# Fitting a minibinder to a bacterial methyltransferase

The surface covered by the binder ran from the target's N-terminal segment across neighboring loops and helices, mixing aromatic side chains with charged ones. The target was a type 11 methyltransferase from candidate phyla bacteria, possibly a single domain of it, and the binder had 93 residues. Every structure and outcome here was computed, and none was tested experimentally.

Target sequence: MNIKTQLRFLDPKEILATSGIQKGETVADFGCGNGFYPVAAALMVGNEGQVYAIDVKAEALEATVSAAKHEGLSNIYTVRHDLELPGVKINDNSCDVVILSGILHLSKLQKNVLKETYRVLKTGGRIIAIEWKKEKLPFGPNINDRISEQQMNDMLTKSGFRLQGEMPADTFHYALIYIK

Starting binder: MKTIEIIKLSDDEEAVIIDNGDLIVAKYVRKSTGKILILDLYWPEDEDEEEVEDPVKIYDGNGTELEDQDLVDKYTDDFSDIILEYFYRLQRR

Predicted starting complex, target first:
Amino acid sequence: MNIKTQLRFLDPKEILATSGIQKGETVADFGCGNGFYPVAAALMVGNEGQVYAIDVKAEALEATVSAAKHEGLSNIYTVRHDLELPGVKINDNSCDVVILSGILHLSKLQKNVLKETYRVLKTGGRIIAIEWKKEKLPFGPNINDRISEQQMNDMLTKSGFRLQGEMPADTFHYALIYIK
Amino acid sequence: MKTIEIIKLSDDEEAVIIDNGDLIVAKYVRKSTGKILILDLYWPEDEDEEEVEDPVKIYDGNGTELEDQDLVDKYTDDFSDIILEYFYRLQRR
């Protein structure tokens, strides 16, 4: 029996399809990695919107720029910043959406990441939180580093966000929407 | 059945996935520096197989296994996105 054919995998475009991201919006992707989420978001917001892709690693920003170029996108702006520190070069109350995909399980100072998230989001702005399910899986981050949905909700509500709903995700991830 | 997939990450970086069923091998290359990392993921096809202690192993370009757990954890996380992209593509075929 091939376990792999029983699994459901969604790429970032499919995950974000139900997110409510609108043309013209400003999106920040905290921890952009290989650029999959910034590219997906940039396609959704269109040329009248913009995406900030933030990562501490120069390699991640370079990969994101290359992915944007490959897709012919000109609305992705990279920012090198350690999100455990304040002062990412994004104005207060300027973002409609912040994507937190796979960053919180990497952070030892999650509260600091969420303070920057709160700062840059507009009132009524949204977090799209995507993380690995806290289950034993054959790959992905160590289970002890994973954040359960209950842990995510406790952390985000303590940071001043309110759960708005759950998005469809895949076999390995959950996806939640929070509002400022 | 053996599956080979090339995932372009950037103009400078790509990964070649070789899926042999129970073992998935991902070879990452950074062209500008010649940096090579190889991830082996043991993922048995049968649900009831015994757990393996280290289902993920990472090697440098010389075939030497990396033993620094912080580096292994970091690179395992980096490779996870590549492996997910591979499975997405496989599912849509």
């Amino acid at each position: 029996m091939n376990i792999k054919t029983q699994l459901r995998f969604l790429d970032p475009k499919e995950i974000l399809a139900t997110s409510g991201i609108q043309k013209g919006e400003t999106v920040a992707d905290f921890g952009c990695g290989n650029g999959f989420y910034p590219v997906a978001a940039a396609l959704m917001v269109g040329n009248e919107g913009q995406v900030y892709a933030i990562d501490v690693k120069a390699e991640a920003l370079e990969a994101t720029v290359s992915a944007a170029k490959h897709e012919g996108l000109s609305n992705i702006y990279t920012v090198r910043h350690d999100l455990e520190l304040p002062g990412v070069k994004i104005n207060d109350n300027s973002c409609d959406v912040v994507i937190l995909s796979g960053i919180l399980h990497l952070s030892k100072l999650q509260k600091n990441v969420l303070k920057e998230t709160y700062r840059v989001l507009k009132t009524g702005g949204r977090i799209i939180a995507i993380e690995w399910k806290k289950e034993k899986l054959p790959f992905g981050p160590n289970i002890n580093d994973r954040i359960s949905e209950q842990q995510m909700n406790d952390m985000l509500t303590k940071s001043g966000f309110r759960l708005q709903g759950e998005m469809p995700a895949d076999t390995f991830h959950y996806a939640l929407i929070y509002i400022k | 059945m053996k599956t080979i997939e090339i995932i372009k990450l950037s103009d400078d970086e790509e990964a070649v996935i070789i899926d042999n069923g129970d073992l998935i091998v991902a070879k990452y290359v950074r062209k500008s520096t010649g940096k090579i990392l190889i991830l082996d993921l043991y993922w048995p096809e049968d649900e009831d197989e015994e757990e393996v202690e280290d289902p993920v192993k990472i090697y440098d370009g010389n075939g030497t296994e990396l033993e620094d757990q912080d580096l292994v954890d970091k690179y395992t996380d980096d490779f996870s996105d590549i492996i997910l992209e591979y499975f997405y593509r496989l599912q849509r075929r």

Each mutant was made from the current lead, the best design up to that point, and compared with it. Residues written like F9 belong to the target unless assigned to the binder, and "position" always refers to the binder.

## 1. Positions 10, 87 and 91

The opening mutant combined S to N at position 10, F to R at 87 and Q to Y at 91. The strand serine had touched A63. On the helix, phenylalanine had rested against K4, F9 and F139, and glutamine had hydrogen-bonded to F9's backbone.

It ranked far lower, with no reliable binding pose. Placing a charge among aromatic rings may have been costly, though any of the mutations could have contributed.

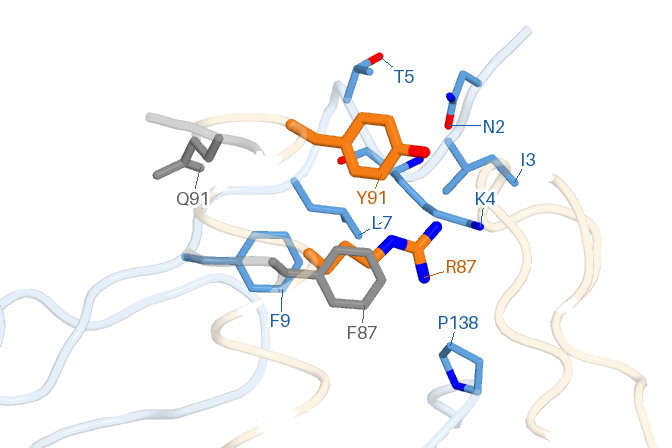
Q91Y and F87R, overlaid on the earlier pose near target K4 and F9, with old side chains gray, new ones orange and target residues blue. Dashes in these pictures mark polar contacts in a single prediction; a bond that most other predictions lack is treated as absent in the text.

## 2. Positions 45, 77 and 88

Next came E to D at position 45, D to N at 77 and Y to L at 88. The loop glutamate had met N2 and I3, the aspartate had grazed H105, and the tyrosine had hydrogen-bonded to D11.

The set was predicted to be very harmful. Without a trustworthy pose, the cause remained open.

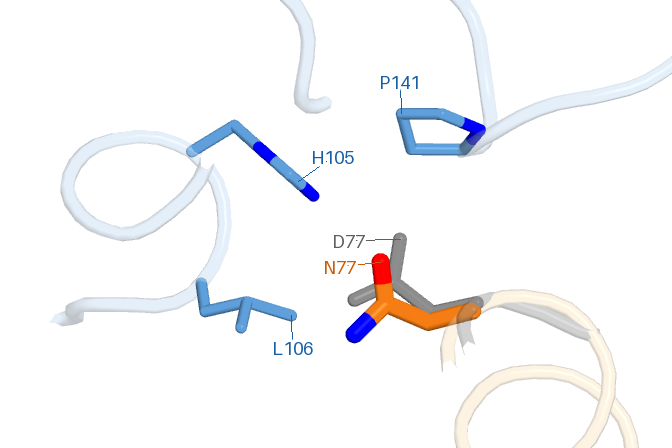
D77N, overlaid on the earlier pose beside target H105, L106 and P141.

## 3. Position 87

A lone mutation, F to Y at position 87, altered the ring lying against K4, F9 and F139.

This mutant underperformed badly in silico and could not be placed confidently. Tyrosine adds only a hydroxyl, so the site probably lacked room or a hydrogen-bond partner for it.

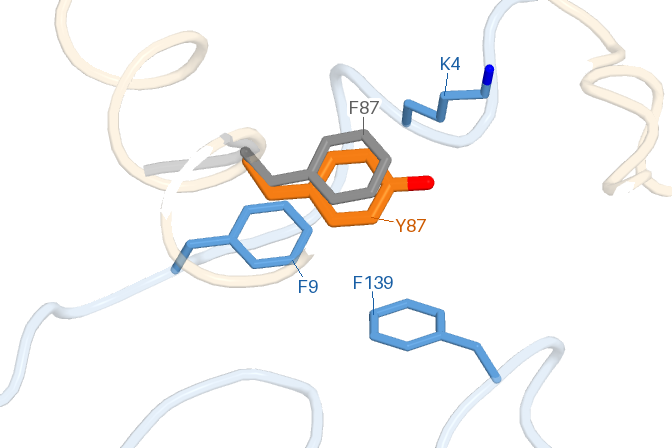
F87Y, overlaid on the earlier pose among target K4, F9 and F139.

## 4. Position 83

I to D at position 83 replaced a helix residue that leaned on F139.

The ranking fell steeply, and no dependable pose emerged. Burying a carboxylate beside a phenyl ring would strip away its water with little compensation, a plausible explanation.

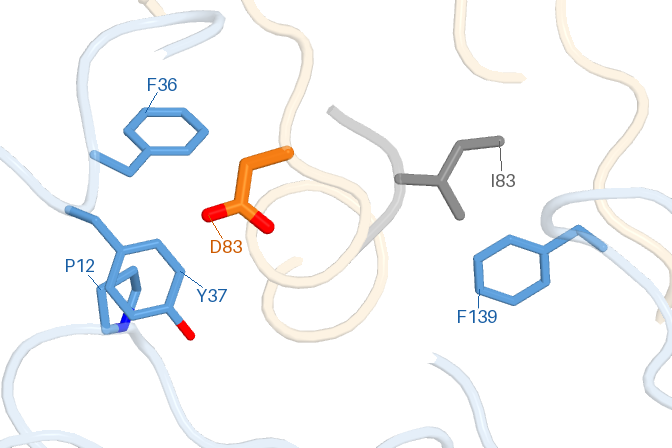
I83D, overlaid on the earlier pose with target F36, Y37 and F139.

## 5. Position 88

Y to R at position 88 exchanged the tyrosine that had touched and hydrogen-bonded to D11.

The mutant ranked far higher and became the current lead. Arginine lay along F9 and L10 and hydrogen-bonded to the L10 backbone, although salt bridges elsewhere to K4 and E14 disappeared. Its long stem and positive tip probably suited hydrophobic residues bordered by acids.

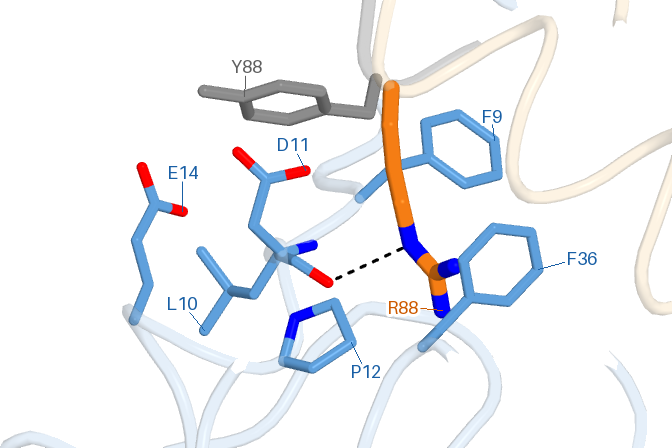
Y88R beside target F9, L10 and D11.

## 6. Positions 47 and 84

E to W at position 47 was paired with L to F at 84. The loop glutamate had touched I3, while the helix leucine sat in a pocket formed by F9, W132, F139 and H173.

Together they were predicted to be strongly harmful. Phenylalanine added F172, but tryptophan lay against L137 and P138, and position 45 lost its backbone hydrogen bond to I3. The loop may have been pulled away from the target's N-terminus.

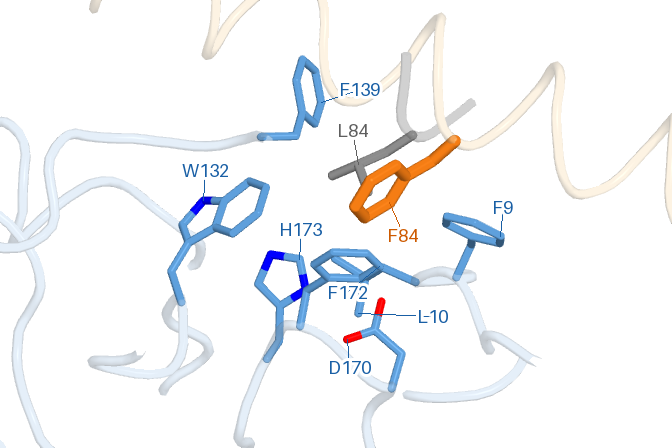
L84F among target F9, W132, F139, F172 and H173.

## 7. Positions 77 and 84

Here L to F at position 84, in the same pocket, accompanied D to E at 77, whose aspartate now hydrogen-bonded to H105.

The pair underperformed by a wide margin in silico. Phenylalanine again reached F172, but glutamate only brushed H105, and position 80 lost a hydrogen bond to the G140 backbone. Two larger side chains may have unsettled the helix's fit.

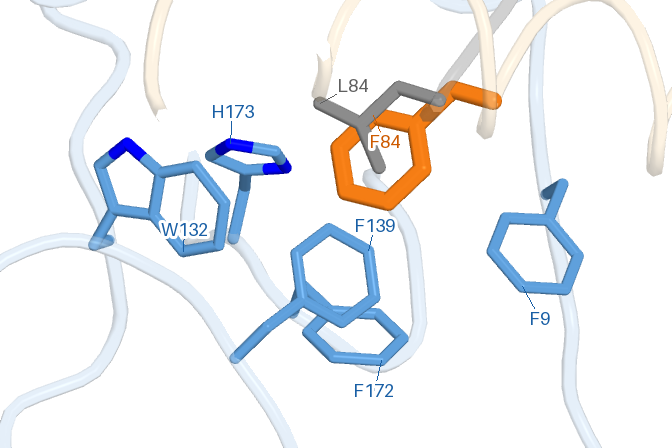
L84F with target F9, W132, F139 and F172.

## 8. Positions 45, 84 and 92

This mutant carried E to Y at position 45, L to M at 84 and R to W at 92. The original residues had, respectively, held N2 through K4, occupied the aromatic pocket and formed a salt bridge with D11.

It ranked far below the current lead. Its pose was too uncertain to reveal which change mattered.

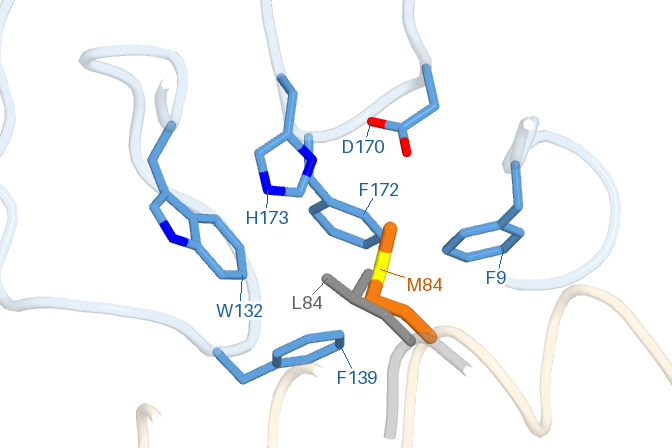
L84M near target F9, W132 and F139.

## 9. Positions 47, 77 and 84

E to W at position 47, D to E at 77 and L to F at 84 were now combined, replacing residues that touched I3, H105 and the pocket.

The prediction was again very harmful. Tryptophan met K136 through P138, glutamate hydrogen-bonded to W132, and phenylalanine added F172. Position 45 lost its hold on N2 through K4, which may have outweighed those gains.

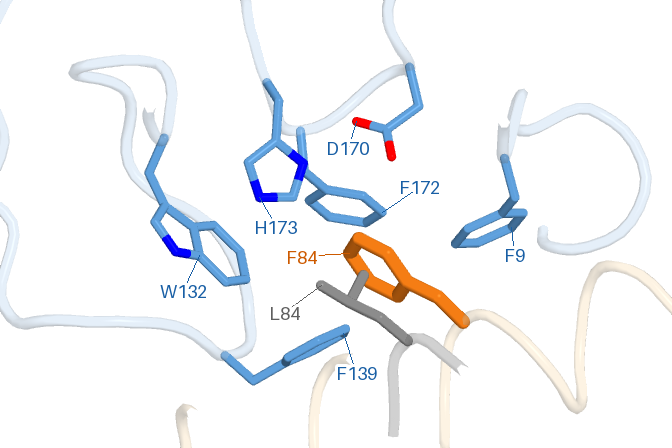
L84F surrounded by target W132, F139, F172 and H173.

## 10. Positions 74, 76 and 84

Along the helix came K to E at position 74, T to I at 76 and L to F at 84. Lysine had no stable partner, threonine skimmed G140, and leucine occupied the pocket.

This mutant outperformed the current lead in silico and replaced it. Glutamate formed a salt bridge with K57, and isoleucine covered W132, G140 and P141. Phenylalanine gained L10 and F172 while leaving W132. Charge pairing and added hydrophobic contact probably helped, and phenylalanine's value seemed to depend on its companions.

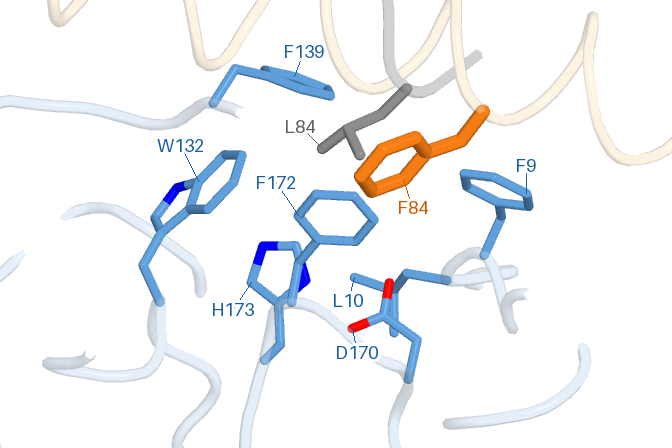
L84F against target F9, L10, F139 and F172.

## 11. Positions 10, 35 and 83

The mutations were S to A at position 10, K to H at 35 and I to V at 83. The two strand residues had touched S66 and formed a salt bridge with E59, respectively, while isoleucine just reached F139.

A much lower ranking followed. Alanine met A63 and valine touched F139, but histidine found no lasting partner. Position 30 also released the E59 backbone, suggesting that the binder's sheet had loosened from this target helix.

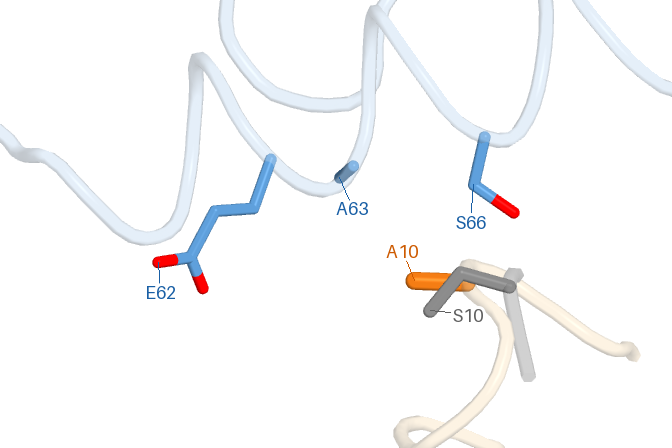
S10A near target E62, A63 and S66, with the earlier binder overlaid on the new pose.

## 12. Positions 21, 45 and 84

G to Y at position 21 joined E to Y at 45 and F to M at 84. Glycine's backbone had hydrogen-bonded to K4, glutamate had grazed the N-terminus, and phenylalanine had filled the pocket.

In silico, the combination underperformed severely. The K4 bond survived, position 45 touched N2, and methionine traded L10 for W132. Lost sheet contacts with E59, A63 and S66 may have mattered, but could not be traced to one mutation.

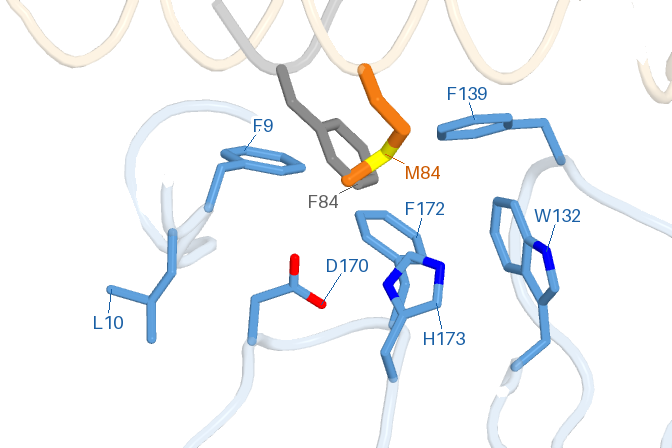
F84M among target F9, L10, W132 and F139.

## 13. Position 43

W to I at position 43 changed a loop residue that touched K4, L7, F9, P138, F139 and F172 and made a backbone hydrogen bond to K4.

On its own, this was predicted to be highly harmful. Isoleucine scarcely reached I3 and F139. The broad indole had apparently bridged two stretches of the target, a gap too wide for a small branched side chain.

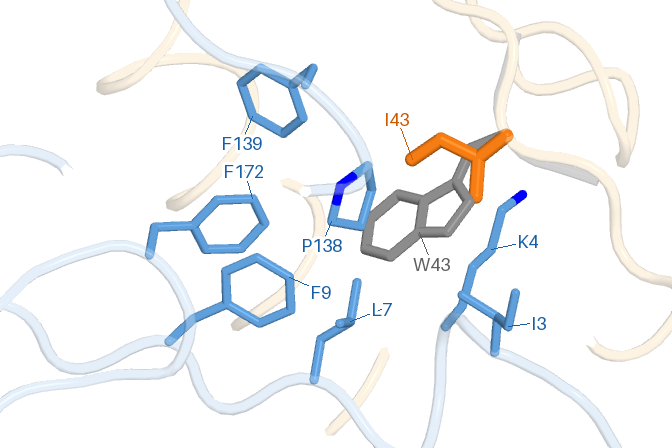
W43I with target K4, L7, F9, P138, F139 and F172.

## 14. Positions 77 and 81

D to E at position 77 returned alongside D to K at 81. The first aspartate had hydrogen-bonded to H105 and W132, and the second had touched F36.

The mutant ranked higher and took over as the current lead. Glutamate kept both bonds and added G102, lysine spanned F36 and Y37, and position 78 gained N34. Extra reach probably helped, although glutamate's earlier showings argued against crediting it alone.

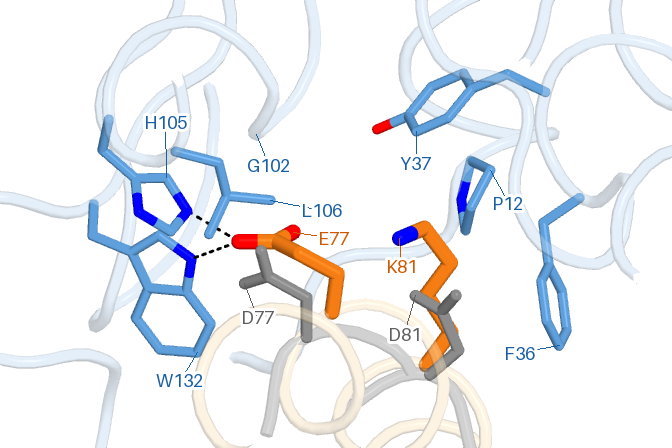
D77E and D81K near target F36, Y37, G102, H105 and W132.

## 15. Positions 30, 69 and 84

This set comprised R to Q at position 30, Q to E at 69 and F to Y at 84. The strand arginine had bonded to E59's backbone and paired with E62, glutamine had brushed N142, and phenylalanine had sat in the pocket.

It ranked far lower and yielded no credible pose. Losing the salt bridge or burying a hydroxyl could each have been responsible.

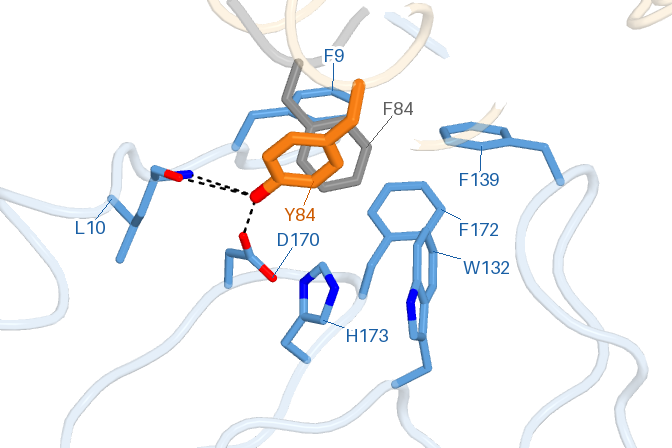
F84Y near target F9, L10, F139 and F172.

## 16. Positions 51 and 88

E to N at position 51 came with R to Y at 88. The loop glutamate had formed a salt bridge with K136, and arginine had one with D11, besides its L10 backbone bond.

The pair was predicted to be harmful. Asparagine had no consistent contact, while tyrosine touched F9, L10, D11 and E14 without those bonds. Both charge pairs were gone, probably explaining the decline.

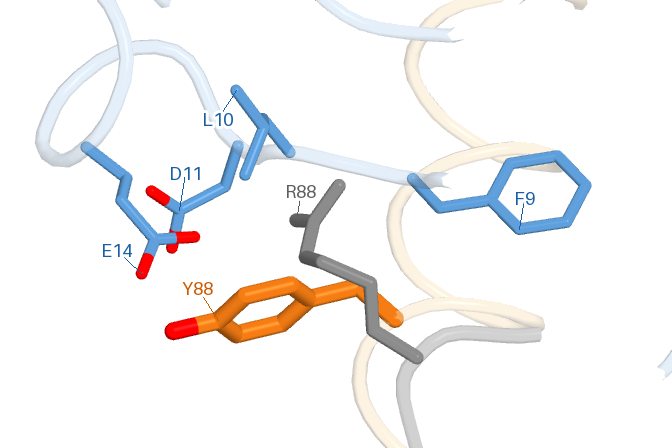
R88Y beside target F9, L10, D11 and E14.

## 17. Positions 77, 78 and 81

The helix received E to D at position 77, D to E at 78 and K to E at 81. These residues had engaged G102, H105 and W132; N34; and F36 and Y37, respectively.

The mutant underperformed in silico. Position 77 kept its hydrogen bonds but lost G102, position 78 swapped N34 for a K57 salt bridge, and position 81 lost Y37. The new charge pair apparently did not repay those losses.

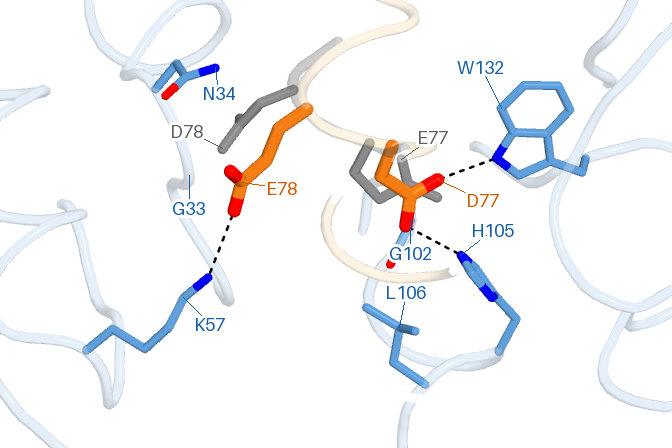
E77D and D78E near target N34, K57, G102, H105 and W132.

## 18. Positions 81 and 84

K to D at position 81 and F to L at 84 restored two starting residues. Lysine had covered F36 and Y37, and phenylalanine had lain in the pocket.

The ranking dropped sharply. Aspartate hardly touched N34 and F36, leucine lost L10 and F172 while regaining W132, and the binder shifted. The larger side chains had probably helped hold this pose.

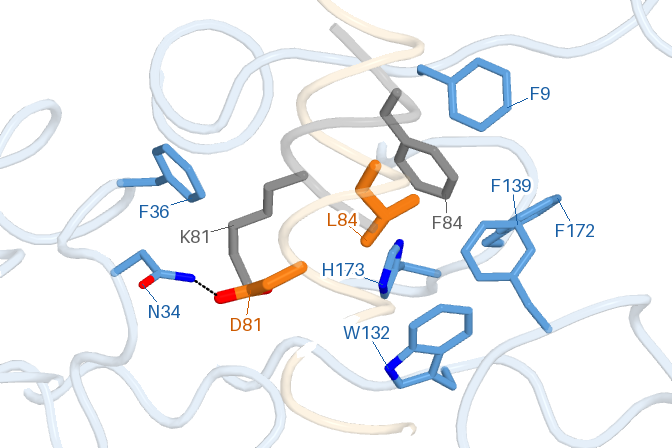
F84L and K81D near target F9, F36, W132, F139 and F172.

## What this target wants

The best design was mutant 14, which ranked far higher than the start and had a confidently predicted interface. It carried E74, I76, E77, K81, F84 and R88 as its new binder residues.

Final binder: MKTIEIIKLSDDEEAVIIDNGDLIVAKYVRKSTGKILILDLYWPEDEDEEEVEDPVKIYDGNGTELEDQDLVDEYIEDFSKIIFEYFRRLQRR

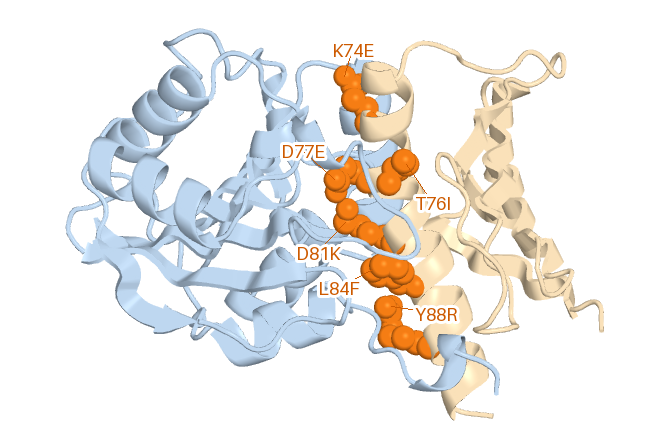
The final complex, with the target pale blue, the binder pale orange and the mutated side chains as orange spheres.

The predictions favored a hydrophobic core around F9, F139 and F172, with tryptophan at position 43, phenylalanine at 87 and a nonpolar residue at 83. Phenylalanine at 84 was favored only once accompanied by glutamate at 74, facing K57, and isoleucine at 76, against W132.

At the rim, they favored arginine at 88 beside L10 and D11, and glutamate at 77 together with lysine at 81. The best design also kept positive residues at 30 and 35, facing E62 and E59, and glutamate at 51, facing K136.

The clearest things to avoid, each predicted to be harmful on its own, were shrinking position 43, adding a hydroxyl at 87 and placing an acid at 83. Mutants with bulky aromatics at loop positions 45 or 47 also ranked far lower, though always in the company of other mutations.